Mutating an antibody Fv against a SnoaL-like domain-containing protein

The target is a SnoaL-like domain-containing protein from Sphaerobacter: MAAIDLAREYISRVNGRDGSGAAALFAQDGEIIAPVGRVYRGWDAIAAFIEAAPPATTAQIAERTMGTHRVVLHGVVQTPRFAPAQIEWIFDVDGDRIRRLTINHLRD

The starting antibody Fv, with each chain numbered sequentially: VH: EVQLVQSGAEVKKPGSSVKVSCKASGGSLISGDTNWVRQAPGQGLEWMGGILVVFDITNYAQKFQGRVTITADESTSTAYMELSSLRSEDTAVYFCARSTEKNLNALDIWGQGTMVTVSS VL: QSVLTQPPSASGTPGLRVTISCSGSSSIIGRNDVNWYQHLPGTAPKLLIHSNNKRPSGVPDRFSGSKSGTSASLAISGLQSEDEADYYCAALDSKTSGEVFGGGTKLTVL

Predicted complex (target, then binder):
Amino acid sequence: MAAIDLAREYISRVNGRDGSGAAALFAQDGEIIAPVGRVYRGWDAIAAFIEAAPPATTAQIAERTMGTHRVVLHGVVQTPRFAPAQIEWIFDVDGDRIRRLTINHLRD
Amino acid sequence: EVQLVQSGAEVKKPGSSVKVSCKASGGSLISGDTNWVRQAPGQGLEWMGGILVVFDITNYAQKFQGRVTITADESTSTAYMELSSLRSEDTAVYFCARSTEKNLNALDIWGQGTMVTVSS
Amino acid sequence: QSVLTQPPSASGTPGLRVTISCSGSSSIIGRNDVNWYQHLPGTAPKLLIHSNNKRPSGVPDRFSGSKSGTSASLAISGLQSEDEADYYCAALDSKTSGEVFGGGTKLTVL
């Protein structure tokens, strides 16, 4: 699975509320770095993070590949009580697995 | 089973600030959003603002913009609401409430409330 | 004024049906789902209806909600004395993304 395919599949599974399926895209010791700086390591922690996070449907996702191991997605996440948030997902990929996902809130 | 436990009652002088805490237990602070709703004596419920910790974003009701600050400390699973420049009209019970990931439109988990009294 | 308007009071007879109205603007009720909260003073509010007409787990099926245009309604059938409470409708305002509560309705059960 190419790095861009992993990134797209992650978004698809999160939007489908499949937390364990999204976590399975990661290496066993992979991690998510959330916008508040907290680190979720391993499949169980990653699945719990995804299942606890509010569901969000992005209207648009711009995609950029940076080398063979990094994909950057930019999108807009909408939630009921908040203005649309511009979010950056940085996927660092090792083989067919996500090693690290960094999630940033892009403030204007 | 998620529970929200708020800090105790406070008596404040006009012009001061109050900071109310809301600790989540039995769940993660990133689950849903955390909101603050108050009720002044003889009045209805009034939404003040909220925080969505997972994306680090806040929204405040226009009436409180500039006076209210909502923050969260994920390491202690605690949200905070600080209201500054207090007036007697700010005497109220202050509730924290949260949505769940299943329905972000509705506030289905509520803290017990914190009475804040502003008097000279 | 983007206030949700509710009658300030309502009354009903045990065993019968009562309805409580909520009206607002197109940017509030017209575009957004309505939630209903039950509030006994001295306690925390309870979510009674979400998404216009859905009951959370533990809410009796004698509570129902509906929405049409810029109006919503809460109905309580088989009215019981413990239903005596304040009832609030609430919805998002599309113009601010903020939440708006109605003024509340004090329900008295005879």

Every structure here is a computed model, and every binding outcome is a prediction drawn from those models rather than a measurement.

Which label fits heavy Ile30Leu, Ser31Asn and Leu52Phe together: beneficial, detrimental or neutral? Detrimental, by prediction, so the starting design remains the current lead. In CDR-H1, heavy Ile30 rests against target Phe49 and Ala52, whereas leucine meets target Tyr40 instead. Heavy 31 only grazes target Ala52 either way. In CDR-H2, Phe52 keeps leucine's contacts with target Pro54, Thr79 and Phe82, but heavy Val54 loses target Pro54 and heavy Ile57 loses target His105. The ring may crowd its neighbours, though this step cannot separate the mutations.

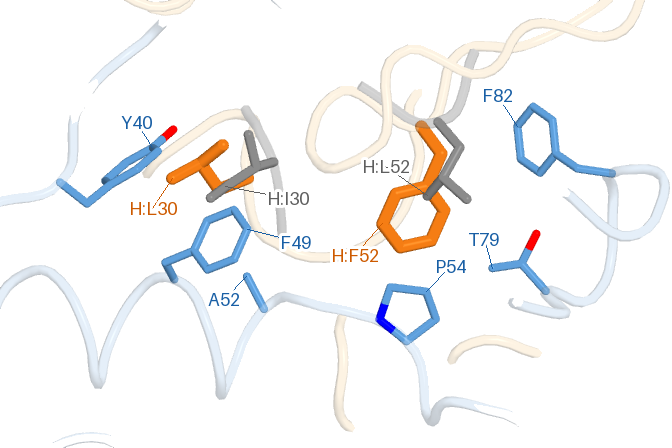
Heavy Leu52Phe and Ile30Leu, with old side chains gray and new ones orange, are shown with target Tyr40, Phe49, Ala52, Pro54, Thr79 and Phe82 in blue. These views use one predicted model apiece and draw its polar contacts as dashes; the text follows the consensus of the predictions, so the two can differ.

How does heavy Ile57Tyr affect predicted affinity? It has no discernible effect, and the lead is unchanged. Heavy Ile57, in CDR-H2, lies against target Phe82, Ala85 and His105. With tyrosine the antibody docks differently, and the ring meets target Phe49, Ala52 and Ala53. The tie therefore does not show that tyrosine fits the original site.

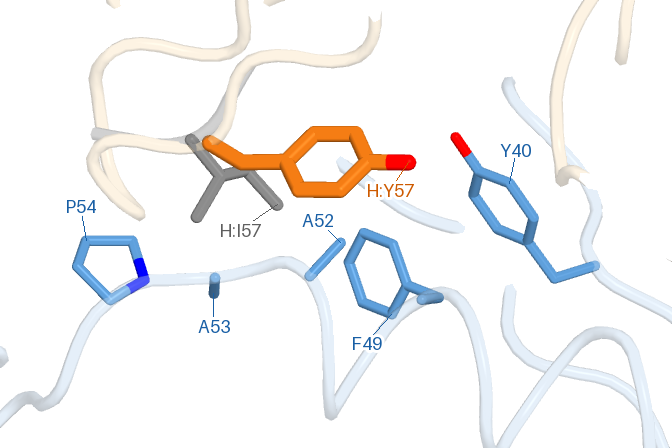
Heavy Ile57Tyr is shown near target Phe49, Ala52 and Ala53, with the old binder laid onto the new pose.

Is heavy Ser31Asn alone expected to improve, impair or maintain binding? It likely impairs binding and is dropped. Both side chains merely brush target Ala52, while framework heavy Trp47 loses its contact with target Arg81. The local contacts do not explain the decline.

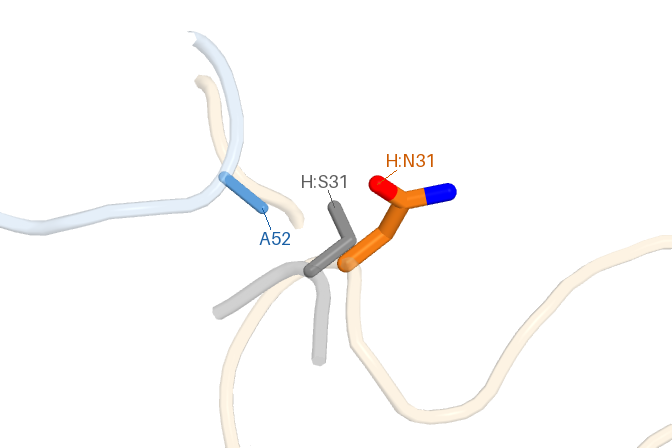
Heavy Ser31Asn is shown beside target Ala52.

Is the variant with heavy Phe55Asn and Leu104Asp a weaker or stronger partner? Weaker, it appears from the model, and the lead stands. Heavy Phe55, in CDR-H2, nestles against target Val77 and Ile87 and makes a backbone hydrogen bond to target His105; asparagine only skims that region. Heavy Leu104, in CDR-H3, covers target Pro54, Pro55 and Pro80, with a backbone hydrogen bond to target Arg81; aspartate holds no lasting contact. New contacts from heavy Ser99 and Glu101 do not make up the difference. Both mutations put polar groups against greasy surfaces, a plausible cause.

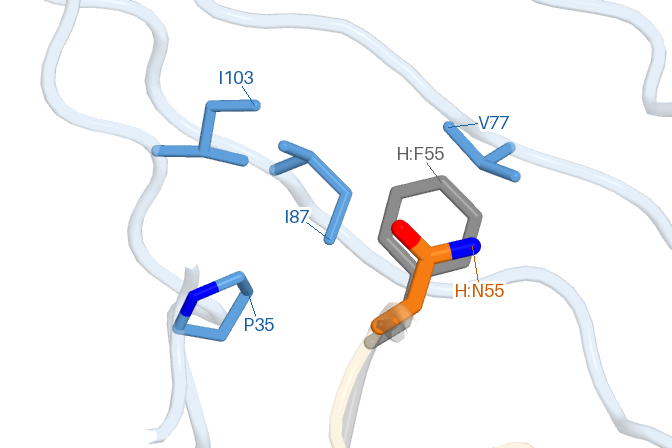
Heavy Phe55Asn is shown with target Pro35, Val77, Ile87 and Ile103.

Do heavy Ser31Thr, Gly50Gln and Val53Gly leave the target bound more firmly than the current lead does? No, far less firmly by prediction, and none is kept. In the lead, these CDR-H1 and CDR-H2 residues lightly touch target Ala52, Phe82 and Val36, respectively. The variant cannot be placed reliably, so its contacts are unknown. Glutamine may not fit the space left by glycine, and a new glycine may loosen CDR-H2.

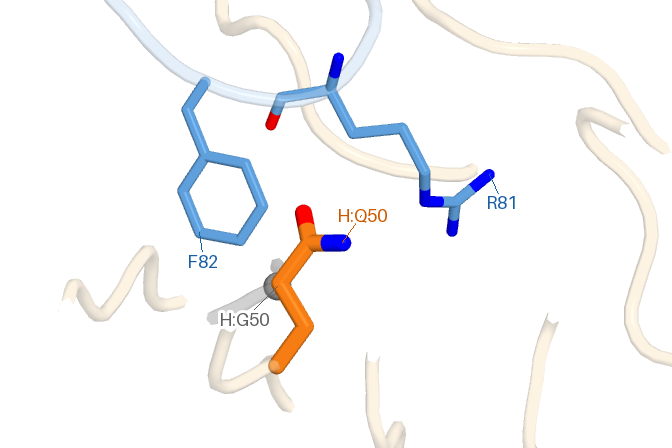
Heavy Gly50Gln is shown with target Arg81 and Phe82.

Are heavy Asn35Arg, Leu52Pro and Val53Leu beneficial, detrimental or neutral as a set? They are predicted to be severely detrimental and are discarded. In the lead, heavy Leu52 sits against target Pro54, Thr79 and Phe82, while heavy Asn35 and Val53 graze target Arg81 and Val36. No trustworthy arrangement emerges for the variant. Proline could distort CDR-H2, and arginine could repel target Arg81, but neither idea is tested alone.

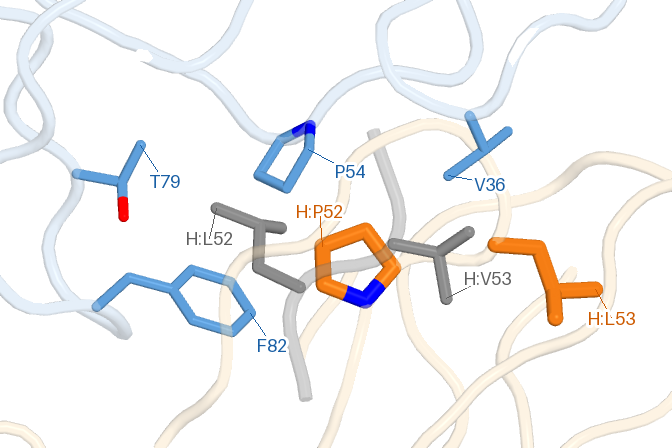
Heavy Leu52Pro and Val53Leu are shown with target Val36, Pro54, Thr79 and Phe82.

What does heavy Leu52Tyr do to affinity? Predicted affinity decreases, so leucine stays. Tyrosine retains the contacts with target Pro54, Thr79 and Phe82 and adds a hydrogen bond to the backbone of target Ala52. However, heavy Trp47, Val54 and Ile57 lose their hold on target Arg81, Pro54 and His105, respectively. The Val54 and Ile57 losses also accompany phenylalanine here, suggesting that an aromatic ring displaces neighbouring packing at a cost the hydrogen bond cannot repay.

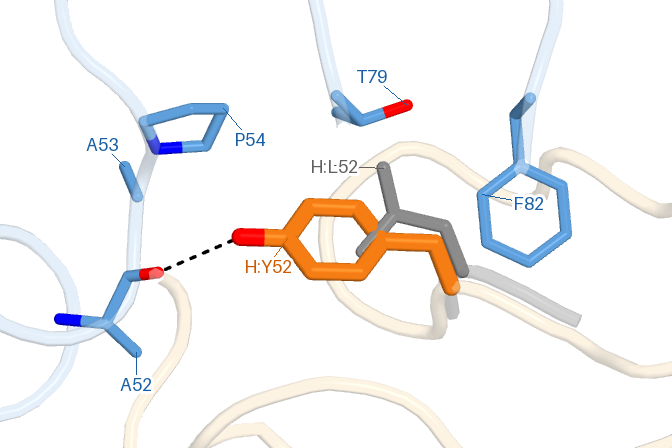
Heavy Leu52Tyr is shown with target Ala52, Pro54, Thr79 and Phe82.

Should heavy Val53Thr and Glu101Leu with light Leu92Trp improve, impair or maintain binding? The model says they likely impair it, leaving the lead in place. Heavy 53 still only grazes target Val36. Heavy 101, in CDR-H3, trades a backbone hydrogen bond to target Arg17 for contact with target Pro54. Light 92, in CDR-L3, keeps target Arg81 but loses Pro80. Among other shifts, heavy Asn35 gains a hydrogen bond to target Arg81, while heavy Glu74 loses one to target Tyr40. This mixed picture singles out no mutation.

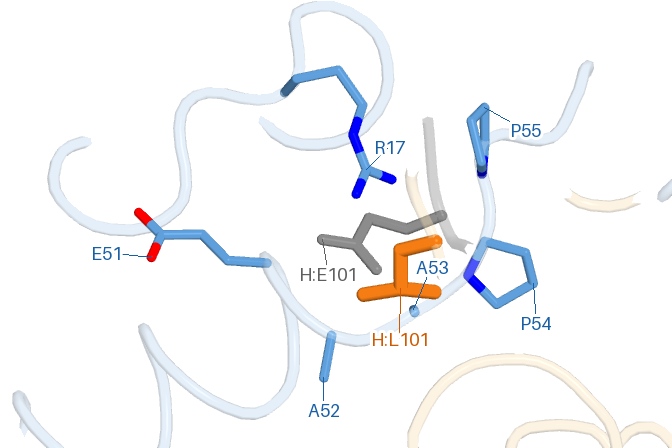
Heavy Glu101Leu is shown with target Arg17 and Glu51 through Pro55.

Does heavy Ala106Asp make a weaker or stronger partner? Weaker, the prediction suggests, so alanine remains. Either residue at this CDR-H3 position scarcely reaches target Arg81, and heavy Trp47 loses contact with that arginine. Aspartate forms no salt bridge, so it may pay for being shielded from water without gaining a partner.

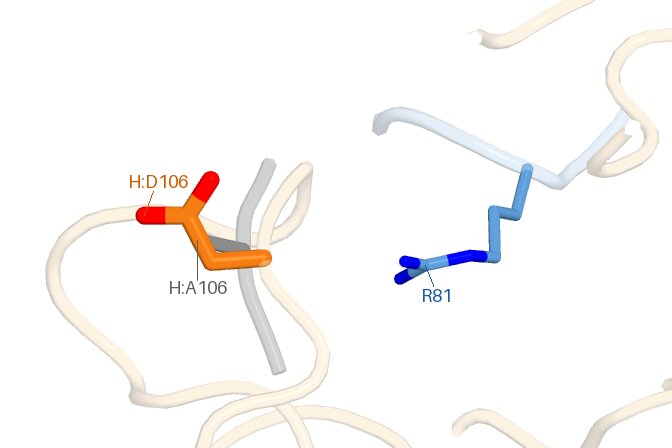
Heavy Ala106Asp is shown near target Arg81.

With heavy Asp33Lys, Leu52Tyr and Ile57Val, is the target held more firmly than by the current lead? No, it is predicted to be held far less firmly, and the lead stands. Heavy Asp33, in CDR-H1, ordinarily forms a salt bridge with target Arg81 and joins heavy Leu52 and Ile57 around target Phe82. The variant has no dependable docking geometry. Charge reversal beside the arginine is a plausible cause, but Leu52Tyr is already unfavorable alone, and the shorter valine may contribute.

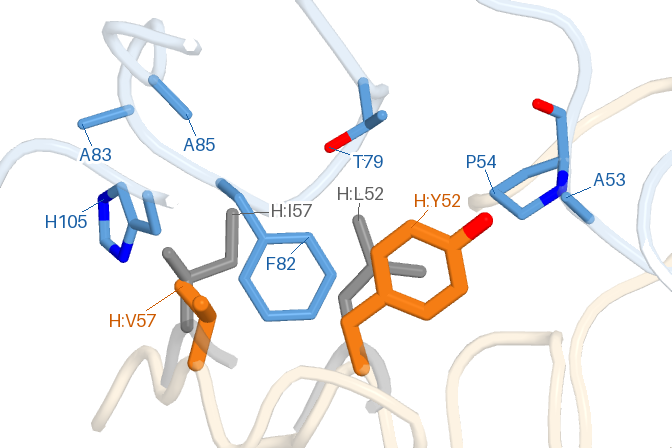
Heavy Leu52Tyr and Ile57Val are shown near target Pro54, Thr79, Phe82, Ala85 and His105, with the variant laid onto the earlier design's pose.

Which describes heavy Asp56Val with light Leu92Ile: beneficial, detrimental or neutral? Beneficial, by prediction, and this variant becomes the current lead. Heavy 56, in CDR-H2, gives up a salt bridge with target Arg107 to settle against target Pro35 and Val36, keeping its backbone hydrogen bond to target His105. Light Ile92 touches target Pro80 and Arg81, as leucine does. Heavy Ser31 gains a hydrogen bond to the backbone of target Ala52, heavy Asn35 gains one to target Arg81, and heavy Glu101 meets target Pro54. Nonpolar packing may be worth more here than the salt bridge, although the credit belongs to the pair.

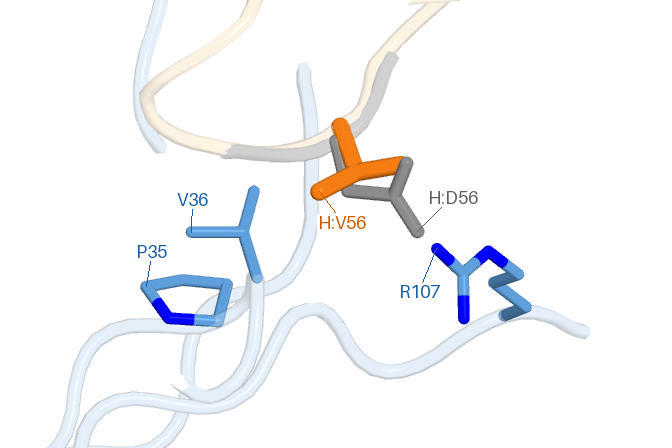
Heavy Asp56Val is shown with target Pro35, Val36 and Arg107.

What effect does heavy Phe55Tyr have on affinity? Computed affinity increases, and the mutation joins the lead. Tyrosine preserves the ring's contacts with target Val77 and Ile87 and the backbone hydrogen bond to target His105. Heavy Val56 meanwhile loses target Pro35 and its own hydrogen bond to His105. The added hydroxyl has no evident partner, so the contacts leave the gain unexplained.

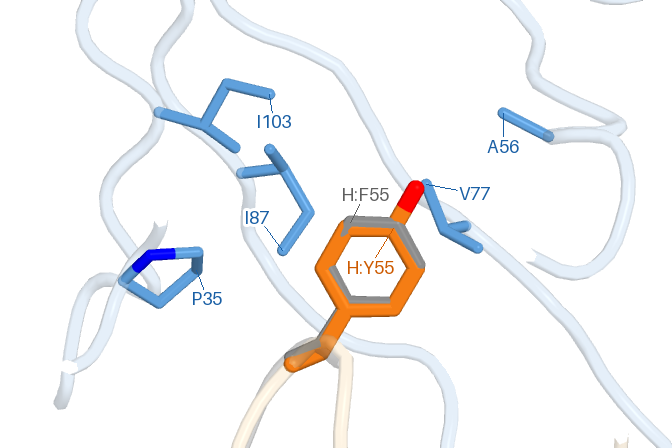
Heavy Phe55Tyr is shown with target Pro35, Ala56, Val77, Ile87 and Ile103.

Are heavy Glu101Ala and Asp108Ala with light Ser97Tyr expected to improve, impair or maintain binding? They likely improve it, and all are carried forward. Light Ser97, in CDR-L3, engages only target Arg81, partly through a hydrogen bond between backbones. Tyrosine gives up that bond but spreads across target Arg81, Phe82, Ala83 and Pro84. Heavy 101 goes from glancing contacts to resting on target Ala52, while heavy 108, also in CDR-H3, has no persistent contact in either form. The broad ring plausibly helps, but its share is not isolated. Heavy Trp47 loses target Arg81 here too, so that loss alone is a poor explanation for earlier setbacks.

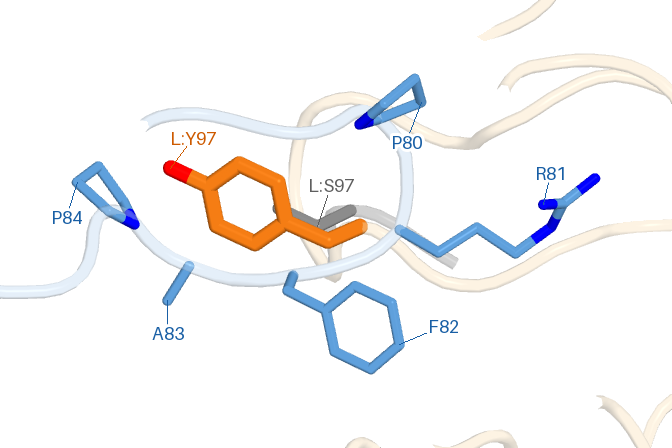
Light Ser97Tyr is shown with target Pro80 through Pro84.

Is the variant carrying heavy Ser31Phe and Leu52Gln with light Tyr97Leu a weaker or stronger partner? Much weaker, it appears from the prediction, and it is set aside. Heavy 31 stays against target Ala52. Heavy Gln52 keeps target Phe82 but swaps Thr79 for Pro54, and light Leu97 falls short of target Pro84. Heavy Ile30 also loses target Phe49, heavy Ile57 loses target His105, and heavy Glu74 loses its salt bridge with target Arg38. A polar amide in a nonpolar site and reduced coverage of the target loop could both matter.

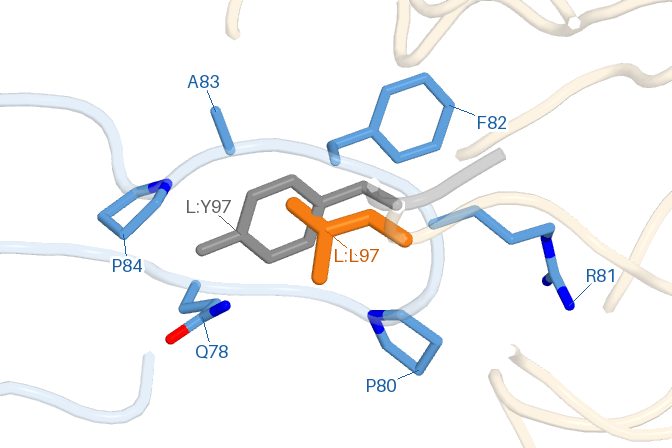
Light Tyr97Leu is shown with target Gln78 and Pro80 through Pro84.

Would heavy Asp33Phe and Asn35Trp grip the target more firmly than the current lead does? No, less firmly in the model, so neither is kept. Both CDR-H1 rings lean on target Arg81, and heavy 33 still touches target Phe82, but its salt bridge is gone. Heavy Asn59 and Leu104 also lose their hydrogen bonds to that arginine. Aromatic packing seems a poor substitute for this polar network.

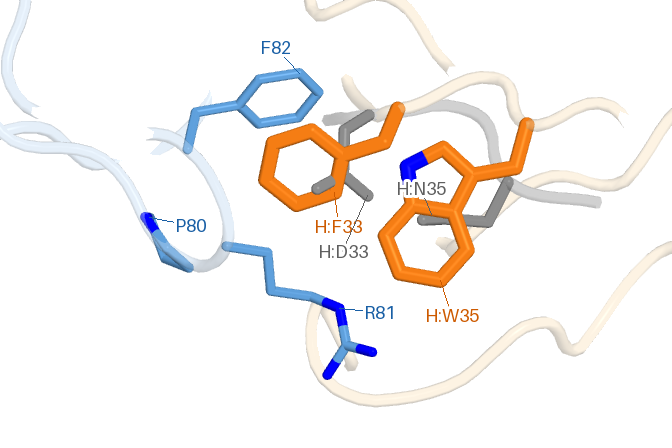
Heavy Asp33Phe and Asn35Trp are shown with target Pro80, Arg81 and Phe82.

Is heavy Asn35Ala beneficial, detrimental or neutral? Neutral, by prediction, and the lead keeps asparagine. Heavy Asn35 by now only brushes target Arg81, and alanine makes no stable contact. Light Glu99 gains packing against that arginine as light Tyr97 loses it. The amide appears dispensable in this setting.

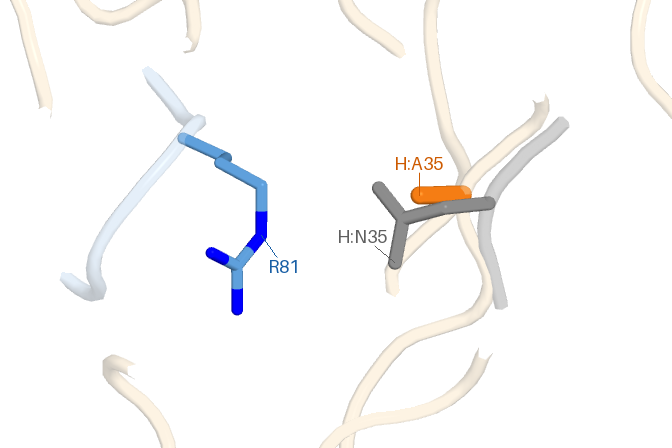
Heavy Asn35Ala is shown near target Arg81.

The best design carries heavy Phe55Tyr, Asp56Val, Glu101Ala and Asp108Ala with light Leu92Ile and Ser97Tyr. Its interface is modelled with confidence, and it is predicted to bind far better than the starting antibody.

Its sequence is: VH: EVQLVQSGAEVKKPGSSVKVSCKASGGSLISGDTNWVRQAPGQGLEWMGGILVVYVITNYAQKFQGRVTITADESTSTAYMELSSLRSEDTAVYFCARSTAKNLNALAIWGQGTMVTVSS VL: QSVLTQPPSASGTPGLRVTISCSGSSSIIGRNDVNWYQHLPGTAPKLLIHSNNKRPSGVPDRFSGSKSGTSASLAISGLQSEDEADYYCAAIDSKTYGEVFGGGTKLTVL

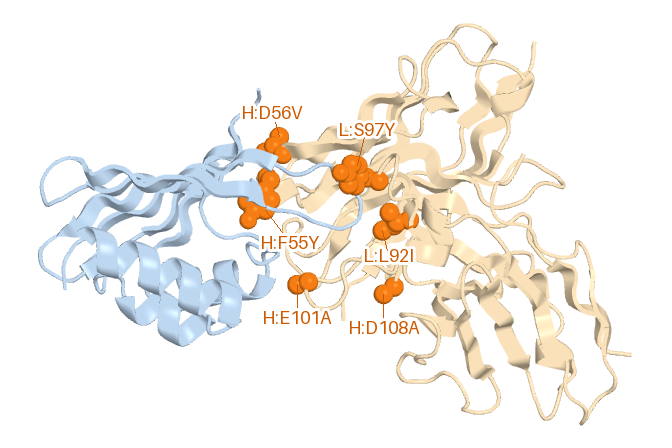
The whole final complex is shown with the target pale blue, the binder pale orange and side chains that differ from the start as orange spheres.

The predictions favor a binder that encloses the target loop from Thr79 to Pro84. Target Arg81 takes salt bridges from acidic residues at heavy 33 and light 99, plus hydrogen bonds from heavy Asn59 and the backbone of heavy 104 and 105. Around it, the favored design has aliphatic side chains at heavy 52, 57, 104 and 107 and light 92, with a broad tyrosine at light 97.

Beyond that loop, the models favor an aromatic residue at heavy 55, preferably tyrosine, against target Val77 and Ile87. Heavy Ile30 and Val54 cover target Phe49, and heavy Glu74 pairs with target Arg38. Small nonpolar residues at heavy 56 and 101 suit target Pro35, Val36 and Ala52, although these, like the light-chain changes, are supported only in combination.

The predictions argue against tyrosine at heavy 52, asparagine at heavy 31 and aspartate at heavy 106. Combined mutations also caution against other replacements for heavy Leu52, removing the acid at heavy 33, and putting small polar residues at heavy 55 and 104.